A single phenylalanine is the only aromatic residue in the site considered here. It lies in a helical part of the target that also carries two arginines, and the loops nearby are rich in proline. The target is a bleomycin resistance protein from bacteria, a family known for binding the antibiotic and keeping it from its DNA target. The binder is a nanobody, a single antibody domain that usually meets its target through three variable loops. Structures and binding changes alike are computed by a structure prediction model; nothing here is measured in a laboratory.

Target sequence: MPSSPLVPELYVSEIGRSRRFYTGVLGFALLYDRPEERFAYLVREGAALMLEQPADPARTWLAGPLEPPYGRGVNLQIAAADLGPLHAAVLAAGAPLLLPLEERWYRRDSLLLGQRQFVVQDPDGYLLRFCQDLGSRPAPDGGG

Starting nanobody sequence: EVQLVESGGGLVQAGGSLRLSCVASGITVRDYWIAWYRQPPGNERDWVATILRRTINYADSVKGRFTVSRDNAKNTLYLQMNSLEPEDTATYYCWDWNNDIWGQGTLVTVSS

Computed backbone of the complex, before any changes:
Amino acid sequence: MPSSPLVPELYVSEIGRSRRFYTGVLGFALLYDRPEERFAYLVREGAALMLEQPADPARTWLAGPLEPPYGRGVNLQIAAADLGPLHAAVLAAGAPLLLPLEERWYRRDSLLLGQRQFVVQDPDGYLLRFCQDLGSRPAPDGGG
Amino acid sequence: EVQLVESGGGLVQAGGSLRLSCVASGITVRDYWIAWYRQPPGNERDWVATILRRTINYADSVKGRFTVSRDNAKNTLYLQMNSLEPEDTATYYCWDWNNDIWGQGTLVTVSS
């Protein structure tokens, strides 16, 4: 399996709940885990992340106190081939959306370039920004 | 110990209003992902609304009619339900996603 050159490790308050959210709602696959270390390595369409419920202060690297929401000042942009099914699963689970699904088309010369995205919060408050590149289409005949 | 207690349910005529309360203990409503669900008679639980800090989302079926708010000093969430319809008849639950704790529910009956 190819490794990602950047793999965030998210400290979580409860590993079982976070695993259920990432795999059951967001469609990540469990690549491997170490249950005795309350650790999971997850992948989705080439993106990878690690989840860990801290236990040993000597092996826990915190920049400051860990209080909800976690990950303040960070959002993780994650590419997805098709946001439709993912967004539907997020809605069905009632997951908190910080940014509702939006679609924007930007003119570049004779083309419009399309992008869809939304931002969902995980159970600890980490922000996940899922983005879909919609490719391009001919710009409308505008005359001017 | 985390506990959630719903109240405020009852019988109301179509077009009426109710305000439900969810009193929390063992967590703070300010910081936790808490949701309102409802279970119509004979059906599965349906998501109604979610609150996490400043993020509030509503199901399309209730948007514009229901409003979630909270009182951090009382550690209480509210669901203000306006323009009630018979299809809103259900047992309403609050749910703490982080601890997977449900309240006991409060029954809302909307008569035509």

Residues are counted sequentially along each chain, not by an antibody numbering scheme. On the target, the phenylalanine is Phe21 and the arginines are Arg17 and Arg20. Pro68, Pro69, Pro96 and Pro123 supply the rigid, nonpolar loop surface, and Asp122 and Asp124 add negative charge. Each candidate is compared with the current lead, which at first is the starting nanobody.

Candidate 1: N98L

This edit replaces Asn98, in the binder's third loop, with leucine. The model gives the starting nanobody no dependable placement, so no contact can be assigned to Asn98. N98L is predicted to diminish binding, and the lead is unchanged. Leu98 has no dependable placement either. A polar amide gives way to a nonpolar chain, but the contacts cannot explain the result.

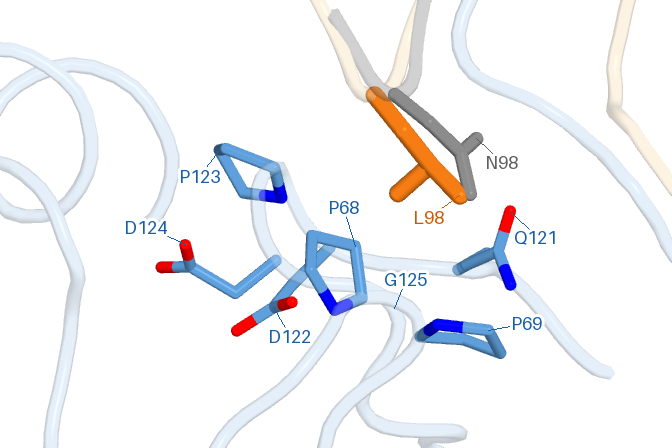
Close-up of N98L, with the old side chain gray, the new one orange and target residues, including Pro68, Pro69 and Asp124, blue. Throughout, dashed lines are the polar contacts of just the one model drawn; the text follows the consensus of the predictions, so the two can differ.

Candidate 2: L52E

Leu52 sits in the second loop, again without a dependable target contact. The edit puts a negatively charged glutamate there. It is expected to reduce affinity, so Leu52 stays. The model still finds no trustworthy pose, and the cost of swapping a nonpolar side chain for a charged one cannot be traced to a target residue.

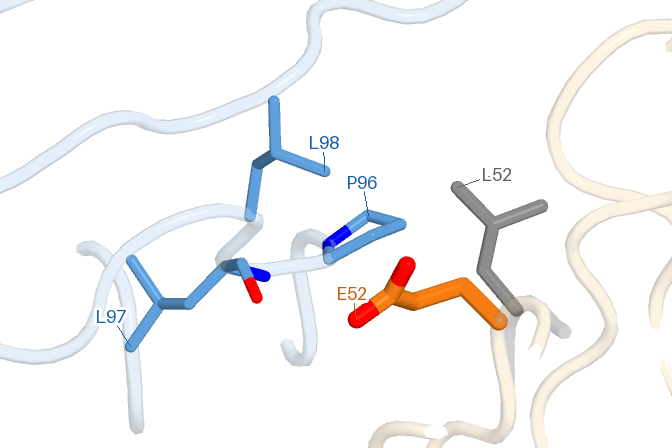
Close-up of L52E, with target residues Pro96, Leu97 and Leu98 drawn.

Candidate 3: T50V

Thr50, also in the second loop, becomes valine, which has a similar size but no hydroxyl. The old residue's contacts are unresolved. The calculation disfavors the edit, and the lead keeps Thr50. Val50 is not reliably placed, so the lost hydroxyl is only a possible reason.

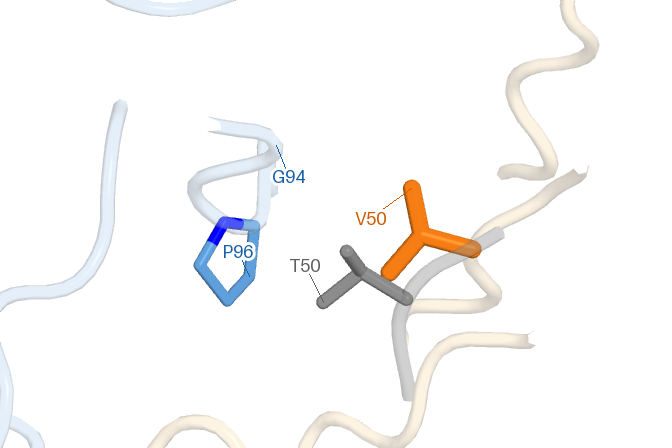
Close-up of T50V, with target residues Gly94 and Pro96 drawn.

Candidate 4: D31H

In the first loop, Asp31 is exchanged for histidine, removing a negative charge and adding an aromatic ring. Asp31 has no established contact in the lead. D31H is predicted to diminish binding and is not carried forward. With His31 equally unplaced, the contacts offer no explanation.

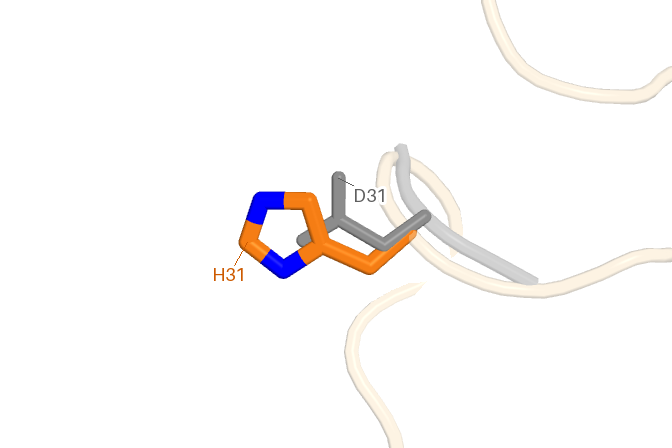
Close-up of D31H, with no target residue close enough to be drawn.

Candidate 5: T50Y + D96L

Two edits come together: Thr50 becomes tyrosine in the second loop, and Asp96 becomes leucine in the third. Neither original residue has a dependable contact. The pair is expected to reduce affinity, leaving the lead as it was. Tyr50 is much bulkier and Leu96 loses a charge, but neither is reliably placed, and the pair cannot show which edit matters.

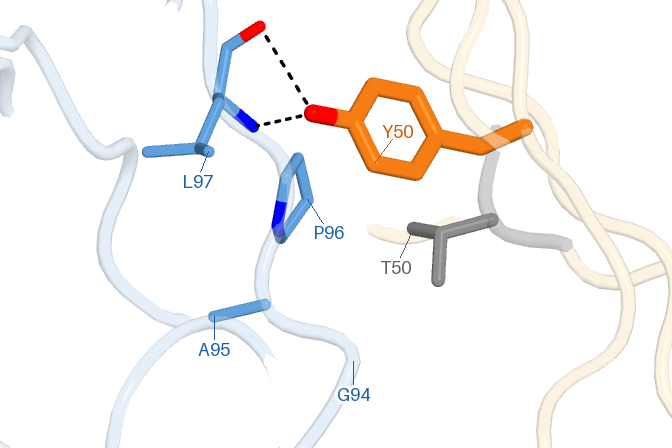
Close-up of T50Y, with target residues Gly94, Ala95, Pro96 and Leu97 drawn.

Candidate 6: D100F

Asp100, late in the third loop, is replaced by phenylalanine. Its target contacts are unknown in the lead. The edit is disfavored by the calculation, and Asp100 remains. Phe100 brings a large nonpolar ring in place of a charge, but without a dependable pose the result stays unexplained.

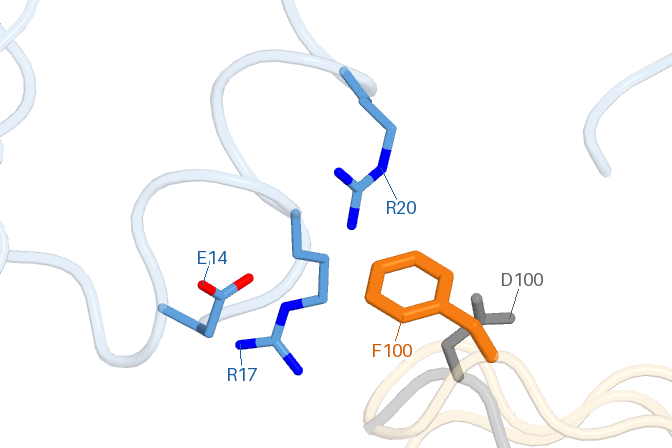
Close-up of D100F, with target residues Glu14, Arg17 and Arg20 drawn.

Candidate 7: R30S + N99D

Arg30 in the first loop becomes serine, and Asn99 in the third becomes aspartate. Neither old residue has an assignable contact. Together the edits are predicted to boost binding, and both are carried forward in a new lead. The nanobody now has a usable modelled placement, although neither Ser30 nor Asp99 holds a lasting target contact. A negative charge at 99 could suit the positively charged Arg17, but the two edits are not separated.

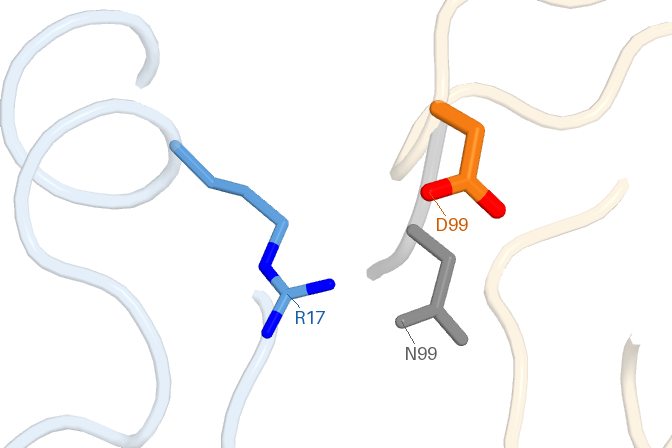
Close-up of N99D, with target residue Arg17 drawn.

Candidate 8: N57Y

Asn57, in the second loop, packs against the target's Leu97, and its side chain hydrogen-bonds to that residue's backbone. The edit substitutes tyrosine. It is predicted to diminish binding strongly, so Asn57 is retained. The dependable placement disappears, leaving no contacts to assign to Tyr57. The likely reason is loss of the amide that makes the hydrogen bond.

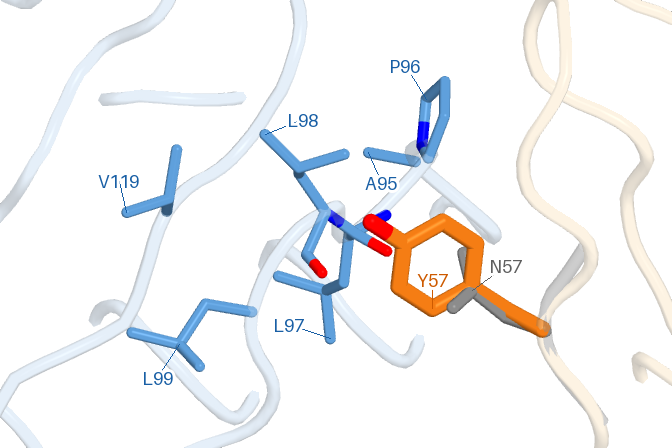
Close-up of N57Y laid onto the earlier design's pose, with target residues including Pro96, Leu97 and Leu98 drawn.

Candidate 9: N98L

The leucine edit at 98 is now tried on the new lead. Here Asn98 packs against Arg17 of the target, while its backbone hydrogen-bonds to Arg20. The edit is expected to reduce affinity by a wide margin, and Asn98 stays. Leu98 has no reliable placement. A nonpolar side chain is probably a poorer neighbor for the charged Arg17 than a polar amide.

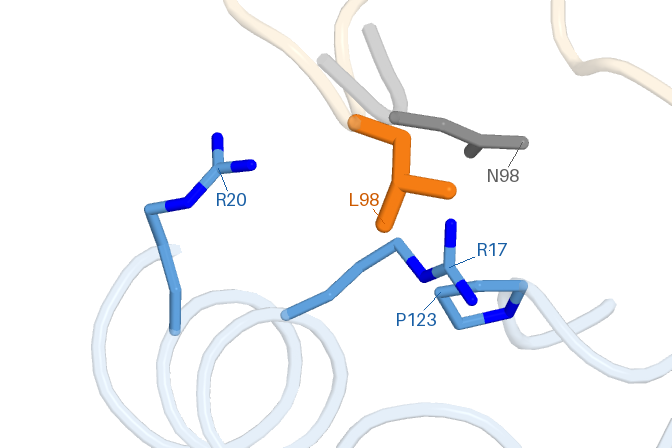
Close-up of N98L laid onto the earlier design's pose, with target residues Arg17, Arg20 and Pro123 drawn.

Candidate 10: L52I + R53S

Both edits fall in the second loop. Leu52 packs on the target's Pro96 and Gln121, and Arg53 packs on Pro69; they become isoleucine and serine. The calculation strongly disfavors the pair, and neither edit is kept. Both new residues lack a dependable pose. Serine's short side chain may cover less of the proline surface, but the share owed to each edit is unknown.

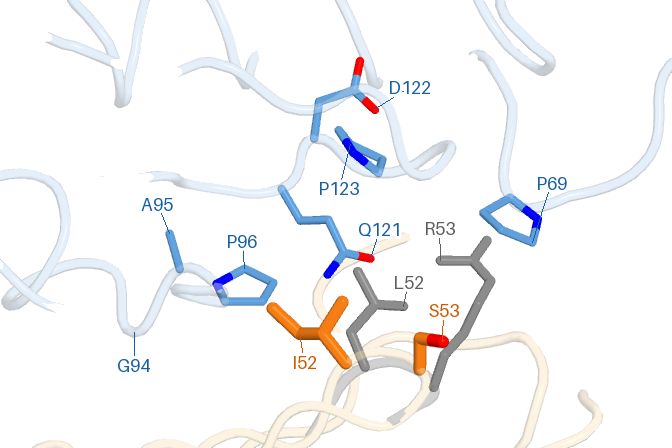
Close-up of L52I + R53S laid onto the earlier design's pose, with target residues including Pro69, Pro96 and Gln121 drawn.

Candidate 11: I34M

Ile34 belongs to the first loop but has no lasting contact with the target. Methionine, also nonpolar but more flexible, takes its place. This edit is predicted to boost binding, and Met34 joins the current lead. It too makes no lasting target contact, so the contacts do not explain the gain. An indirect effect within the nanobody is possible but not shown.

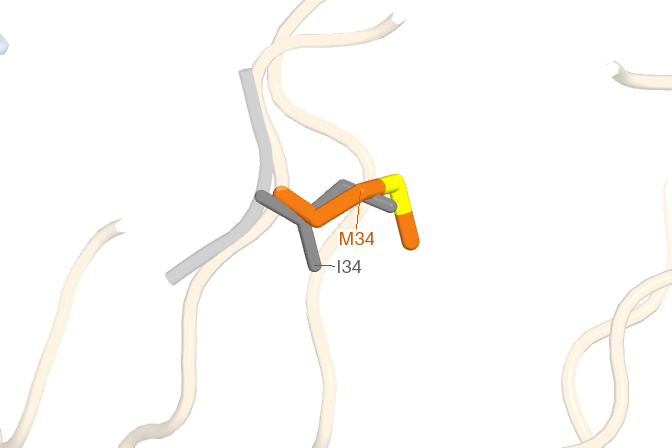
Close-up of I34M, with no target residue close enough to be drawn.

Candidate 12: R53F

In the current lead, Arg53 makes only marginal contact with the target's Pro68, Pro69, Pro123, Asp124 and Gly125. The edit exchanges it for phenylalanine. It is strongly favored by the calculation and is carried forward. Phe53 packs firmly on Pro68, Pro69, Asp124 and Gly125; elsewhere, Asp31 gains packing on Pro68 and Thr55 on Leu97. The likely reason is that a nonpolar aromatic ring suits the proline surface better than a charged chain.

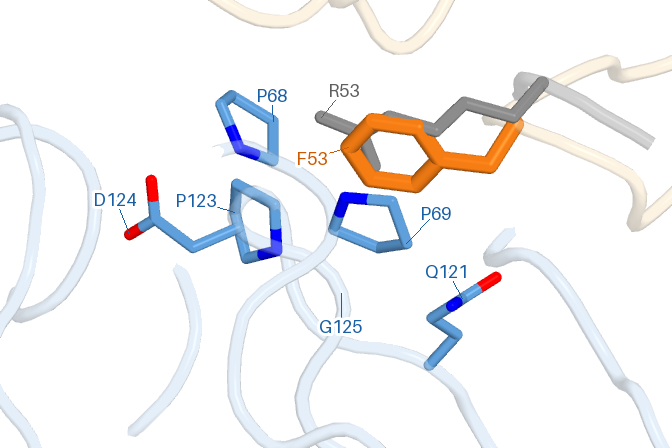
Close-up of R53F, with target residues including Pro68, Pro69, Asp124 and Gly125 drawn.

Candidate 13: T50A + F53Y

The side chain of Thr50 hydrogen-bonds to the backbone of the target's Gly94 and also packs on Pro96. Phe53 covers Pro68, Pro69, Asp124 and Gly125. These residues become alanine and tyrosine. Together the edits are expected to reduce affinity greatly, and the lead keeps both originals. Ala50 has only slight contact with Gly94, while Tyr53 keeps all four of its predecessor's neighbors and Trp33 gains packing on Gly94. The lost threonine hydroxyl is a plausible reason, though the added tyrosine hydroxyl cannot be ruled out.

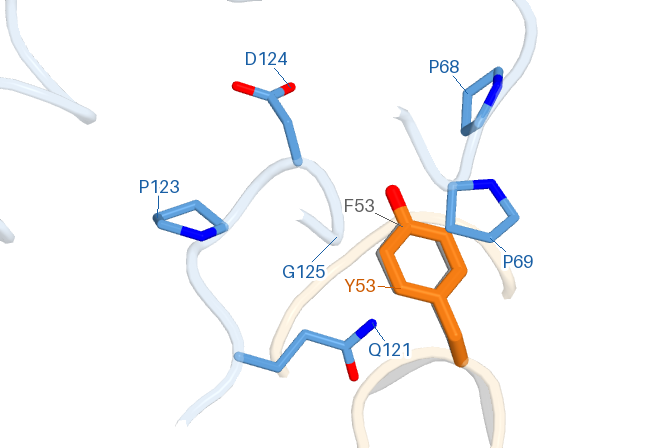
Close-up of F53Y, with target residues including Pro68, Pro69, Asp124 and Gly125 drawn.

Candidate 14: F53S

Serine alone now replaces Phe53 and its packing on Pro68, Pro69, Asp124 and Gly125. The edit is predicted to diminish binding strongly; Phe53 remains. Ser53 reaches only Pro69. In the third loop, Trp97 loses its packing on Arg20, and the backbone hydrogen bond of Asn98 shifts from Arg20 to Arg17. Serine is probably too small to replace the ring's nonpolar contact.

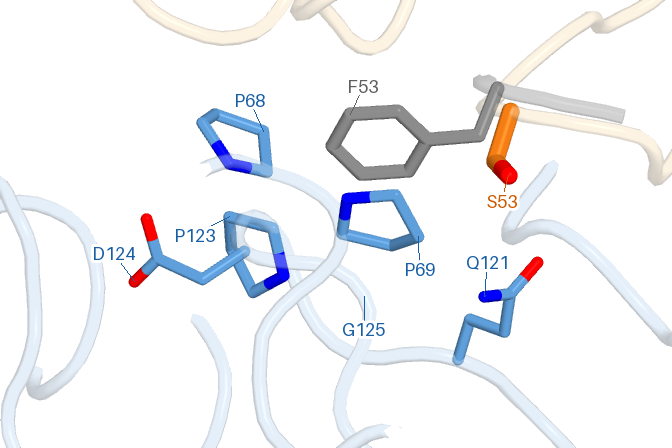
Close-up of F53S, with target residues including Pro68, Pro69, Asp124 and Gly125 drawn.

Candidate 15: F53G

The same Phe53, with the same four target neighbors, is reduced to glycine. The calculation disfavors this by a large margin, and the lead does not change. Gly53 keeps no lasting target contact. Trp33 and Thr50 gain packing on Gly94, but the salt bridge between the binder's Asp99 and the target's Arg17 is lost. Removing the side chain most likely leaves the proline surface uncovered.

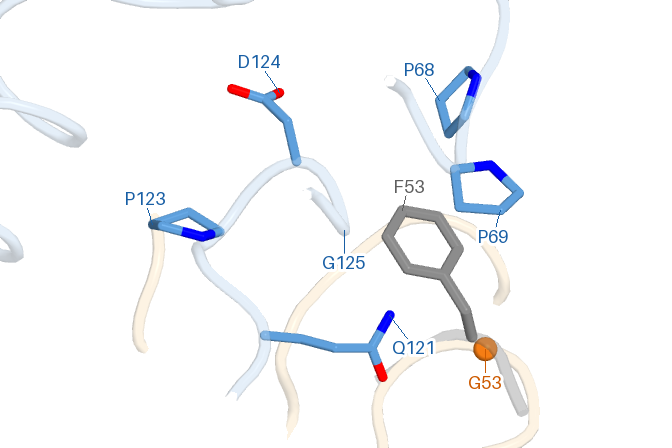
Close-up of F53G, with target residues including Pro68, Pro69, Asp124 and Gly125 drawn.

Candidate 16: L52D + N57S

Leu52 packs on Pro96, Gln121 and Pro123 of the target, and Asn57 packs on Leu97 while its side chain hydrogen-bonds to the backbone there. The edits introduce aspartate and serine. A large loss of affinity is expected, so neither is carried forward. No dependable placement survives. A charge at 52 probably suits the nonpolar prolines poorly, but the serine may also contribute.

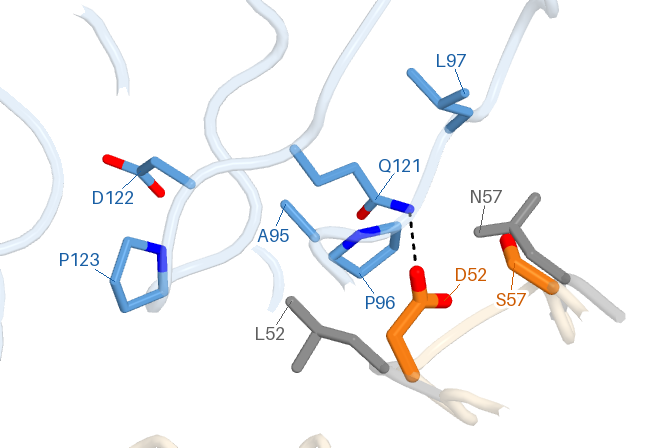
Close-up of L52D + N57S, with target residues including Pro96, Leu97, Gln121 and Pro123 drawn.

Candidate 17: W33V + N57R

Trp33, in the first loop, packs on the target's Phe21, Ala95 and Pro96; Asn57 has the Leu97 contacts already described. They become valine and arginine. The pair is predicted to diminish binding strongly, and the lead stands. Neither new residue is reliably placed. Valine offers much less nonpolar surface than tryptophan, but the change at 57 prevents a separate verdict.

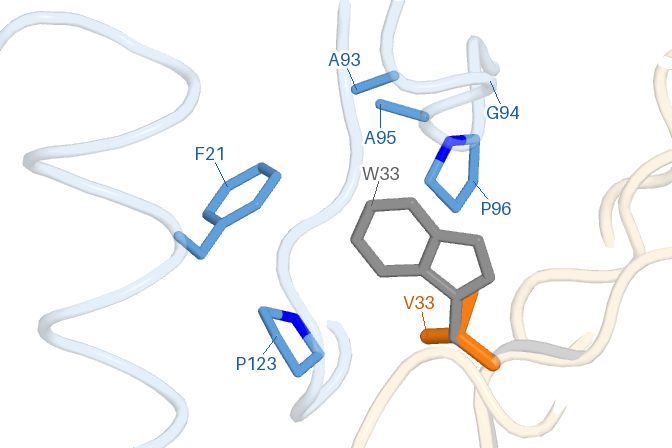
Close-up of W33V laid onto the earlier design's pose, with target residues including Phe21, Ala95 and Pro96 drawn.

Overall best design

The overall best is the lead from candidate 12, which combines R30S, N99D, I34M and R53F. Its predicted binding is far stronger than that of the starting nanobody, and its modelled interface is confident.

Final nanobody sequence: EVQLVESGGGLVQAGGSLRLSCVASGITVSDYWMAWYRQPPGNERDWVATILFRTINYADSVKGRFTVSRDNAKNTLYLQMNSLEPEDTATYYCWDWNDDIWGQGTLVTVSS

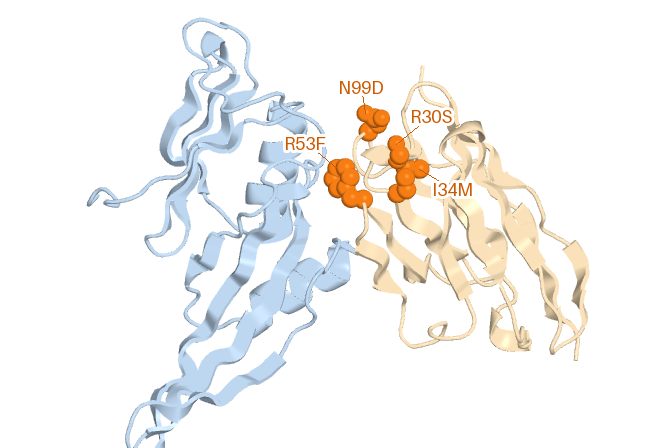
The whole final complex, with the target pale blue, the binder pale orange and the side chains that differ from the start shown as orange spheres.

What this target wants from a binder

The predictions favor a second loop that covers the target's prolines while meeting nearby polar groups. Position 53 gives the clearest lesson: phenylalanine suits Pro68 and Pro69, whereas arginine, serine and glycine are less favored. Tyrosine keeps the contacts, but was tried only alongside T50A, so its own effect is open.

Position 52 favors leucine against Pro96, Gln121 and Pro123. Acidic replacements are best avoided there, though only glutamate was tried alone, before a dependable pose existed. Position 50 favors threonine, which can both hydrogen-bond to the backbone of Gly94 and pack on Pro96; no replacement tried there is favored. At 57, asparagine suits Leu97. Tyrosine alone is strongly disfavored, as are the pairs containing serine or arginine.

Around the helix, the predictions favor a broad aromatic residue at 33 against Phe21, Ala95 and Pro96, although its replacement was tested only with a second edit. In the third loop, Asn98 beside Arg17 and Arg20 is preferred to leucine. Asp99 forms a salt bridge with Arg17 in the final model, which makes a negative charge there attractive, but its benefit was never separated from R30S. Trp97 packs on Arg20, Phe21 and Pro123, and is worth keeping on contact grounds alone, since no edit tested it.

Met34 is a reminder that a favored edit need not touch the target. The main things to avoid are small or charged side chains over the prolines, and the loss of polar groups that reach the target's backbone.